Designing a minibinder against ADP-ribose pyrophosphatase

The target is ADP-ribose pyrophosphatase from Lactobacillaceae.

Target sequence: MTFEERVQSRQLVYQGGLVQVERQEVTLPDQTTATREIVRHQPAVAMLMITAQHKMIVEQQWRAATGGLTVEIPAGKVESGETMDQAAVRELNEETRLTAQHLEAVAQFYTSPGFTDELMKLYVATGLSVVATAFPQDPDEQIRLIKLDLATAVSQVQTGQIQDAKTVMAIWYWQSHPELGVEA

Starting binder sequence: QKLSKEDLRIAQRVLKKLDKDSDDYKELKRMLEEGAEPDDVHIAVKNIVQENGFDFEEVFKNQ

The two are predicted to dock like this:
């Protein structure tokens, strides 16, 4: 690795319920030193859910980090002891009370590798139906579900009403694969 | 696709919990009367249950 940075020391500067923040001192390839600020985050899953009427399901919620309402595809962290596939099924249940006959991973990406190791897997979920048993929802979350057709979703990306990266990615993926969710 | 008997039961439980003068009651009732798509009814029910603080287990139980 010609570009590898060697960690000389690391300091945990914050331990929260969602994230850990650490500061590293690293040796660069030219043997000088630098400071790296890193937010540690569990892996996450996100779902492009497409209904039989060819609409996507999104969540409207308040995001403290941006100080406003966002429009986002359903997403959540991978819990201890579960796979990403299991997390996707669970998050569908918790966020929407739906299950999917078809659930396929279509991308995996770091959300902001410049400062966080959050790894996200994007799924396409089709063949949606109401679940028999619902999982508890977090009591401090207020989420409103909305359906968008493809044209409206694309327009909202273009006008900046949708600014969430995973949601923009999902909409562009759907735009390039308009056959998703169409019956054979 | 027609609304299933189970989905109708769930929607009716929600109507029973709502104030008949509320906007949520009027909208959900209108949706059922006009034959809204099953997933539209489901999403409306989910939003109403959450926004009103109803117990999800009680509303979605299979009985």
């Amino acid at each position: 690795m010609t570009f590898e940075e060697r960690v000389q020391s690391r300091q945990l500067v914050y331990q929260g319920g969602l994230v850990q923040v650490e500061r590293q001192e690293v040796t660069l390839p030219d043997q000088t030193t630098a400071t790296r600020e890193i937010v540690r985050h569990q892996p996450a899953v996100a779902m492009l859910m497409i209904t039989a009427q060819h609409k996507m399901i999104v969540e409207q919620q308040w995001r403290a980090a941006t100080g406003g309402l966002t429009v986002e595809i359903p997403a959540g962290k991978v819990e201890s002891g579960e796979t990403m596939d299991q997390a996707a099924v669970r998050e569908l249940n918790e966020e929407t009370r739906l299950t999917a006959q078809h659930l396929e991973a279509v991308a995996q990406f770091y959300t902001s590798p410049g400062f966080t190791d959050e790894l996200m897997k994007l799924y396409v979920a089709t063949g949606l139906s109401v679940v028999a048993t619902a999982f508890p929802q977090d009591p401090d979350e207020q989420i409103r579900l909305i359906k968008l057709d493809l044209a409206t979703a694309v327009s909202q990306v273009q006008t900046g009403q949708i600014q969430d990266a995973k949601t923009v990615m999902a909409i562009w993926y759907w735009q390039s694969h308009p056959e998703l969710g169409v019956e054979a | 696709q027609k609304l299933s008997k189970e989905d109708l039961r769930i929607a009716q439980r929600v109507l029973k919990k709502l104030d008949k003068d509320s906007d949520d009651y009027k909208e959900l009732k209108r949706m059922l009367e006009e034959g809204a798509e099953p997933d539209d009814v489901h999403i409306a029910v989910k939003n109403i249950v959450q926004e009103n603080g109803f117990d999800f287990e009680e509303v979605f139980k299979n009985q």

All structures here are computed, so every effect on binding is a prediction rather than a measurement.

1. Consider Glu51 to Asp, in helix 3 of the binder. Relative to the starting design, predicted affinity is lowered. The substitution keeps the negative charge on a shorter side chain. Neither design settles convincingly on the target, so contacts cannot explain the drop. The starting design is the current lead.

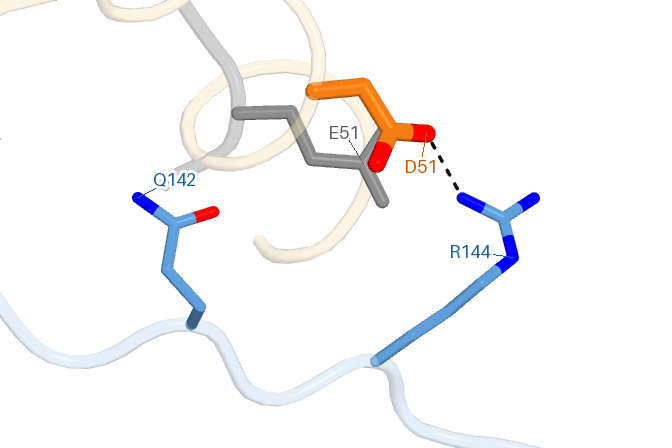
Binder Glu51 to Asp near target Gln142 and Arg144, with the old side chain gray, the new one orange and target residues blue. These views use one predicted model apiece and draw its polar contacts as dashes; some don't hold up in repeat predictions, and the text doesn't count them.

2. Once the binder's loop substitutions Glu37 to Tyr and Phe56 to Trp are made, the predicted interaction is roughly preserved. Both add aromatic surface, but the model still finds no reliable binding arrangement. Neither is kept.

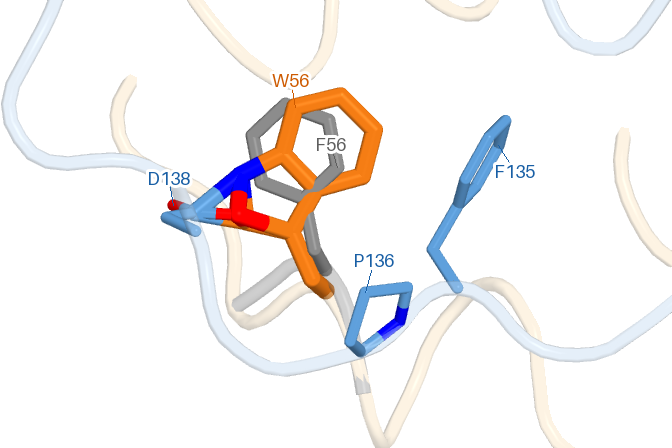
Phe56 to Trp near target Phe135, Pro136 and Asp138, with the old binder laid onto the new pose.

3. Swapping in Glu51 to Gln and Phe56 to Lys is expected to leave a weaker binder. One removes a negative charge, and the other trades a ring for a positive charge. With placement still uncertain, no contact accounts for the loss, and the current lead stands.

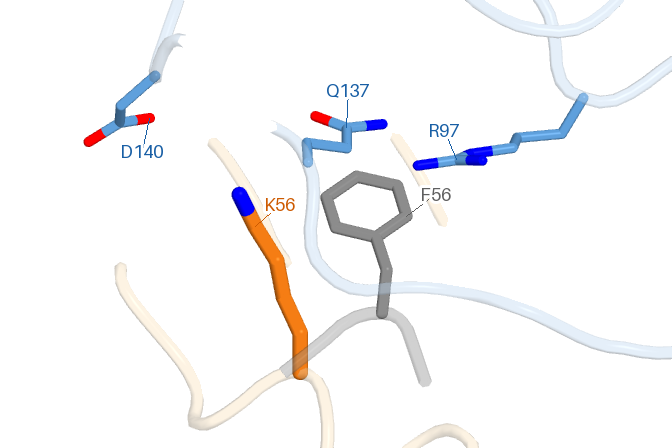
Phe56 to Lys near target Arg97, Gln137 and Asp140.

4. Lys46 to Tyr, in helix 3, helps predicted binding greatly. The binder now has a well-defined position on the target. Its tyrosine rests against target Glu95, Thr96, Arg97, Ile143 and Leu145, and hydrogen bonds to Gln137 and the Glu95 backbone. A rigid ring probably fills this partly hydrophobic site better than a flexible lysine, whose charge may also sit poorly near target Arg97. This mutant becomes the current lead.

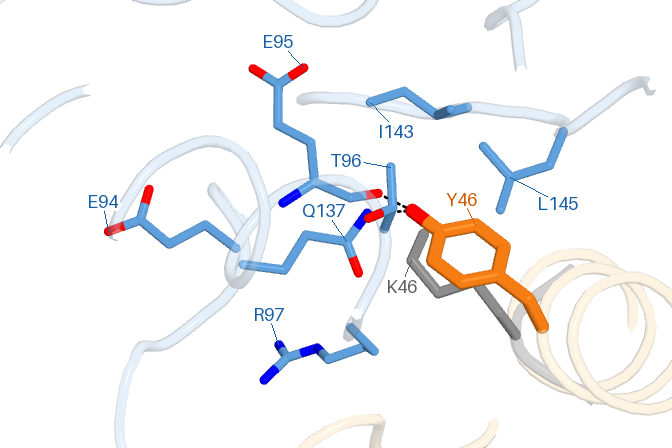
Lys46 to Tyr among target Glu94, Glu95, Thr96, Arg97, Gln137, Ile143 and Leu145.

5. Consider Tyr46 to Thr. Relative to the current lead, predicted affinity is sharply lowered. Threonine reaches only target Leu145 and makes neither of tyrosine's hydrogen bonds. Binder Asn47 gains contact with Leu145, but binder Asp7 leaves target Val130, and the hydrogen bond from binder Glu37 to target Gln53 breaks. Such scattered losses suggest that the ring anchors the whole binder. Tyr46 stays.

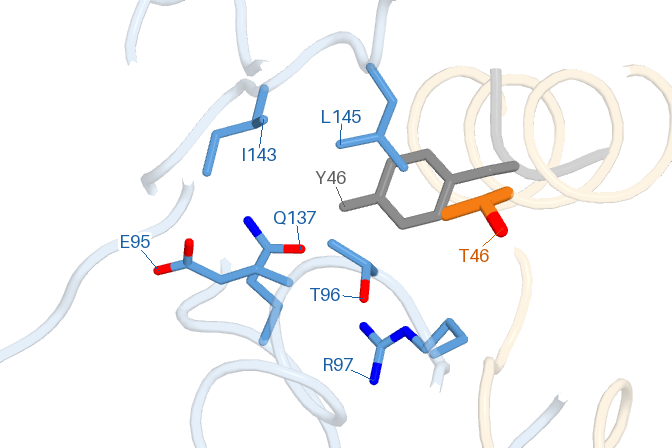
Tyr46 to Thr among target Glu95, Thr96, Arg97, Gln137, Ile143 and Leu145.

6. Once the loop substitutions Glu37 to Asp and Phe60 to Asn are made, the modelled interaction is undermined. The shorter Asp37 still touches target Gln53 but loses the hydrogen bond. Phe60 lies against target Arg97 and Val130, whereas the small, polar asparagine meets only Ala134. Binder Phe56 and Asn62 also lose contact with target Gln137 and Ala132, respectively. Either substitution could be responsible, and both are dropped.

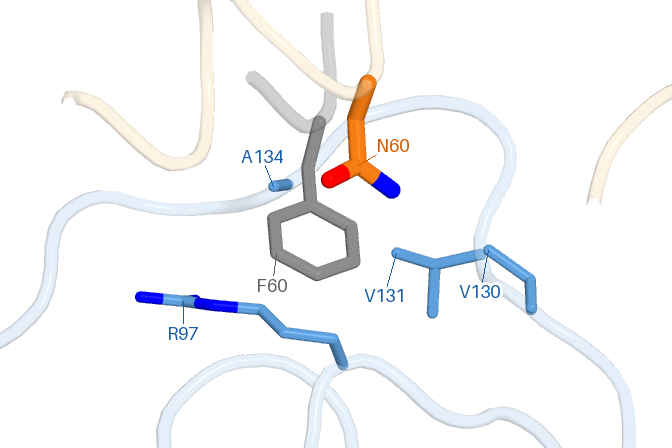
Phe60 to Asn near target Arg97, Val130, Val131 and Ala134.

7. Swapping in Asp39 to Ile, in helix 3, is predicted to leave about as good a binder. Aspartate hydrogen bonds to target Thr51 and forms a salt bridge with Lys147. Isoleucine gives up both and touches target Leu98 instead. Binder Ile43 gains target Ile57, while binder Asp7 and Glu37 lose their contacts. New hydrophobic packing may offset the polar losses here. The current lead keeps Asp39.

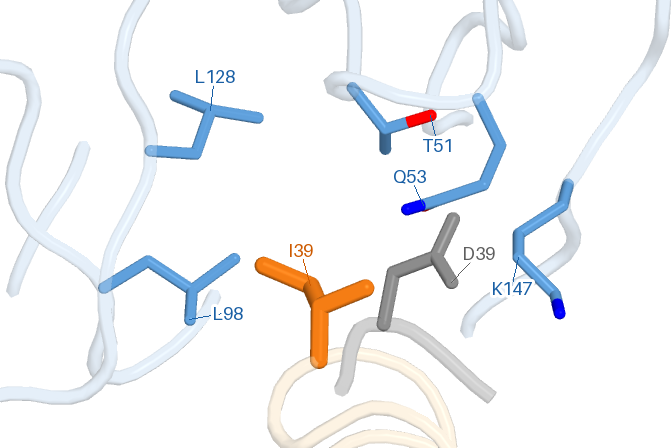
Asp39 to Ile near target Thr51, Gln53, Leu98, Leu128 and Lys147.

8. Gln50 to Arg, in helix 3, hurts predicted binding. Glutamine fits against target Gln142 and Ile143, hydrogen bonding to the former and to the backbone of the latter. The longer arginine still touches Ile143 but bonds to target Gln137 and the Glu141 backbone instead. Binder Tyr46 also loses contact with Ile143, so the new bonds may come at the cost of the anchor's fit. Gln50 stays.

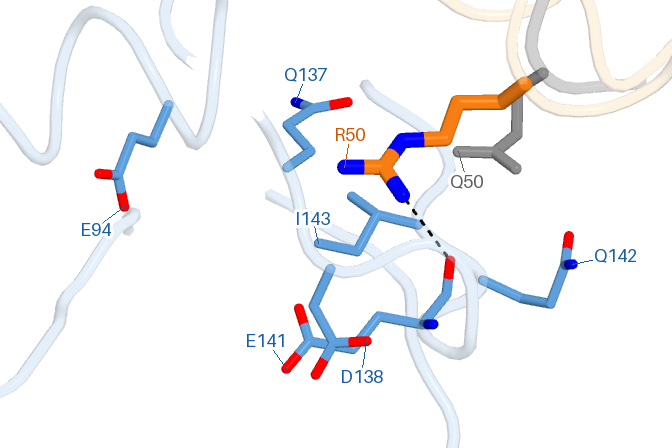
Gln50 to Arg near target Glu94, Gln137, Asp138, Glu141, Gln142 and Ile143.

9. Consider Glu57 to Arg, in the binder's C-terminal loop. Relative to the current lead, predicted affinity is raised. Glutamate touches only target Pro136, while arginine extends along Ala134, Phe135 and Pro136. Binder Phe60 gains a backbone-to-backbone hydrogen bond with target Ala134. Binder Asp39 now touches target Gln53, although Glu37 loses its hydrogen bond there. Arginine forms no salt bridge, so its benefit plausibly comes from a long side chain seating one loop against the other. This mutant becomes the current lead.

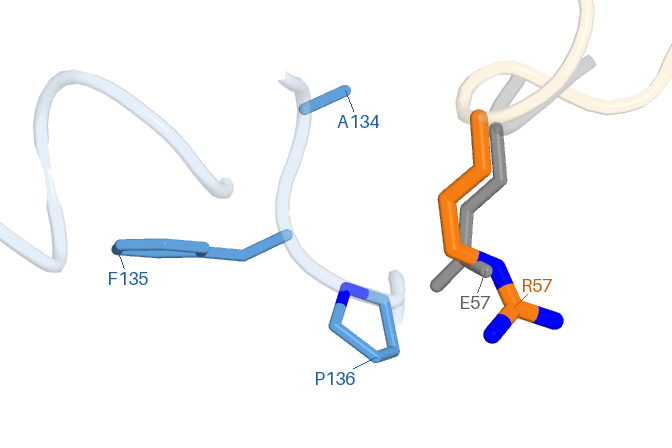
Glu57 to Arg beside target Ala134, Phe135 and Pro136.

10. Once Gln1 to Ile is made at the binder's N-terminus, the predicted interaction is essentially preserved. A hydrogen bond to target Gln53 gives way to nonpolar contact with Ala52. Chain ends are often mobile, which may be why the exchange matters little. It is not kept.

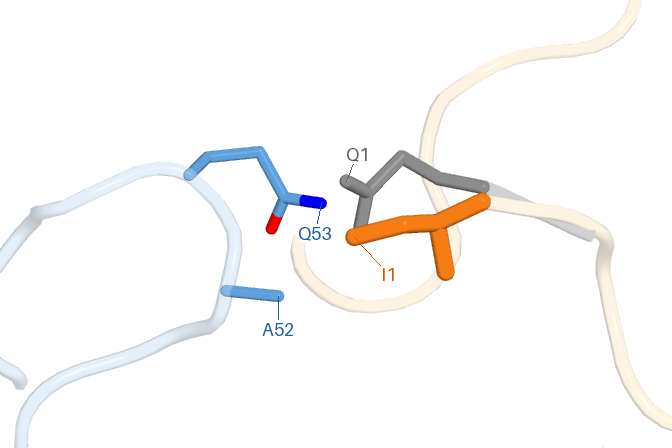
Gln1 to Ile beside target Ala52 and Gln53.

11. Swapping in Asp39 to Ile, now alongside Arg57, is expected to leave a weaker binder. Isoleucine meets target Ile57 and Leu98 but forfeits the Thr51 hydrogen bond, the Lys147 salt bridge and the Gln53 contact. The same substitution is neutral in mutant 7. Perhaps aspartate is better seated in this background and costs more to remove: a substitution's effect can depend on the rest of the binder. Asp39 stays.

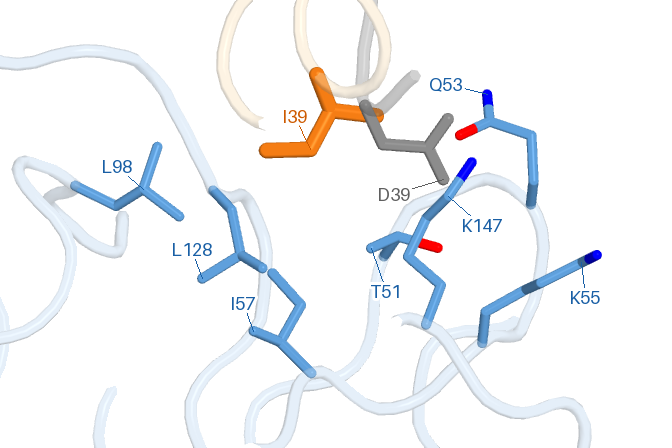
Asp39 to Ile near target Thr51, Gln53, Lys55, Ile57, Leu98, Leu128 and Lys147.

12. The pair Asn47 to Phe and Arg57 to His hurts predicted binding severely. In the current lead, Asn47 of helix 3 touches target Arg144 and hydrogen bonds to the Leu145 backbone, while Arg57 covers the target loop around Phe135. The mutant can no longer be placed reliably. A phenyl ring cannot make asparagine's hydrogen bond, and histidine lacks arginine's reach, but their effects cannot be separated. Both are dropped.

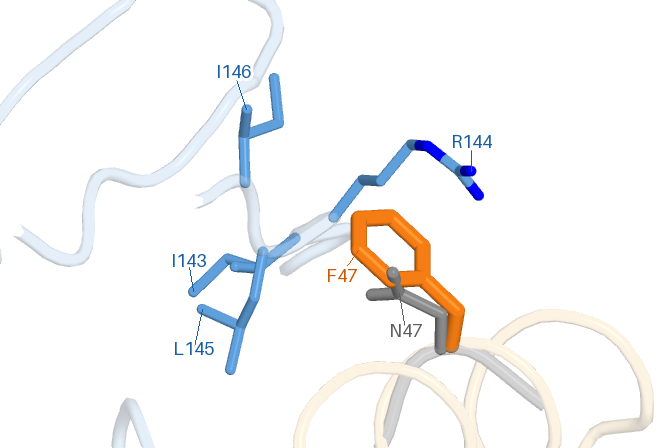
Asn47 to Phe near target Ile143, Arg144, Leu145 and Ile146, with the mutant laid onto the earlier design's pose.

13. Consider Tyr46 to Phe. Relative to the current lead, predicted affinity is neither clearly raised nor lowered. Removing the hydroxyl removes the hydrogen bond to the target's Glu95 backbone, yet the ring keeps its packing against Glu95, Thr96, Arg97, Ile143 and Leu145. Taken with the lysine and threonine results, this points to the ring as the essential feature. The current lead keeps Tyr46.

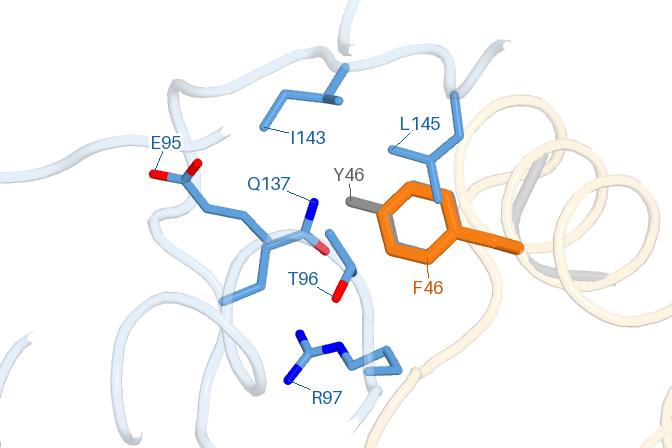
Tyr46 to Phe among target Glu95, Thr96, Arg97, Gln137, Ile143 and Leu145.

14. Once Ile43 to Leu, in helix 3, and Phe56 to Ile, in the C-terminal loop, are made, the modelled interaction is undermined. Leu43 retains contact with target Leu145 and Lys147 and adds Ile146. Ile56 keeps target Arg97 but loses Gln137, and binder Arg57 comes away from target Ala134, Phe135 and Pro136. The Phe56 ring may help position its neighbor, though neither substitution is tested alone. Neither is kept.

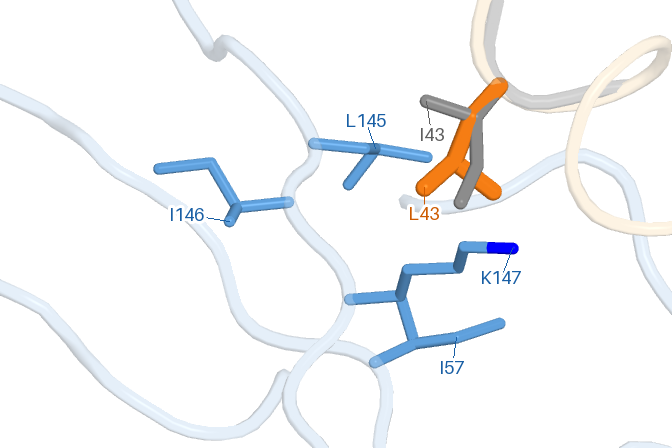
Ile43 to Leu near target Ile57, Leu145, Ile146 and Lys147.

15. Swapping in Glu6 to Leu, in helix 1, and Asp39 to Glu is expected to leave a stronger binder. Glu6 only grazes target Val130, whereas leucine settles against Val130 and Ala132, a natural match of nonpolar groups. Glu39 preserves aspartate's interactions with target Thr51, Gln53 and Lys147, and its longer side chain adds a hydrogen bond to the Gln53 backbone. Either or both may supply the gain, and both are carried forward.

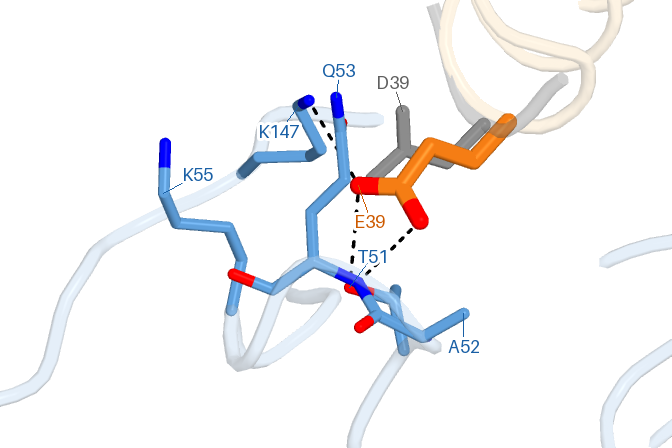
Asp39 to Glu near target Thr51, Ala52, Gln53, Lys55 and Lys147.

Mutant 15 is the best design overall. It carries Glu6 to Leu, Asp39 to Glu, Lys46 to Tyr and Glu57 to Arg, and is predicted to bind far better than the starting design, with a confidently modelled interface.

Final binder sequence: QKLSKLDLRIAQRVLKKLDKDSDDYKELKRMLEEGAEPEDVHIAVYNIVQENGFDFREVFKNQ

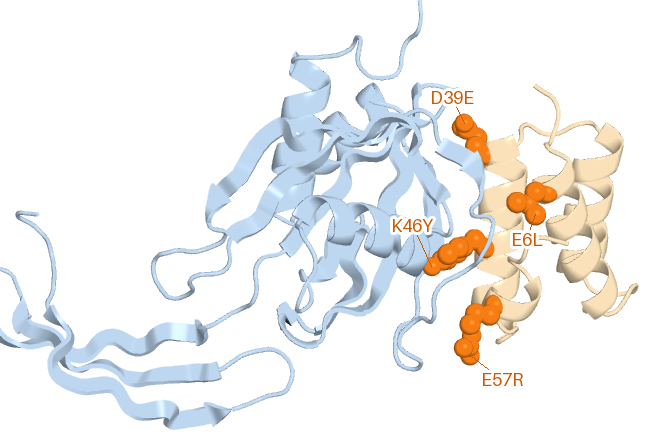
The whole final complex, with the target pale blue, the binder pale orange and side chains that differ from the start as orange spheres.

Above all, the predictions favor an aromatic ring at binder position 46, either Tyr or Phe, between the target's Glu95 to Arg97 segment and its Ile143 and Leu145. The rest of helix 3 supports this anchor. Binder Ile43 supplies hydrophobic contact with target Leu145, and the amides of Asn47 and Gln50 hydrogen bond to the target's Leu145 backbone and Gln142. His42 bonds to the target's Thr96 backbone, though it is never varied. Acidic side chains answer the target's positive charges: Glu39 and Asp40 pair with Lys147, and Glu51 with Arg144.

Around the edges, the favored design covers target Val130 with nonpolar Leu6, Ile10 and Phe60, rests Phe56 against target Arg97, and lays the long Arg57 along target Ala134 and Pro136. Backbone hydrogen bonds from binder Phe60 and Asn62 to target Ala134 and Ala132 complete this side.

The predictions argue against Lys or Thr at binder position 46, Arg at 50, and Ile at 39 once Arg57 is present. They also caution against replacing Asn47 with Phe, Arg57 with His, or the rings at 56 and 60 with nonaromatic residues, although that evidence comes only from paired substitutions.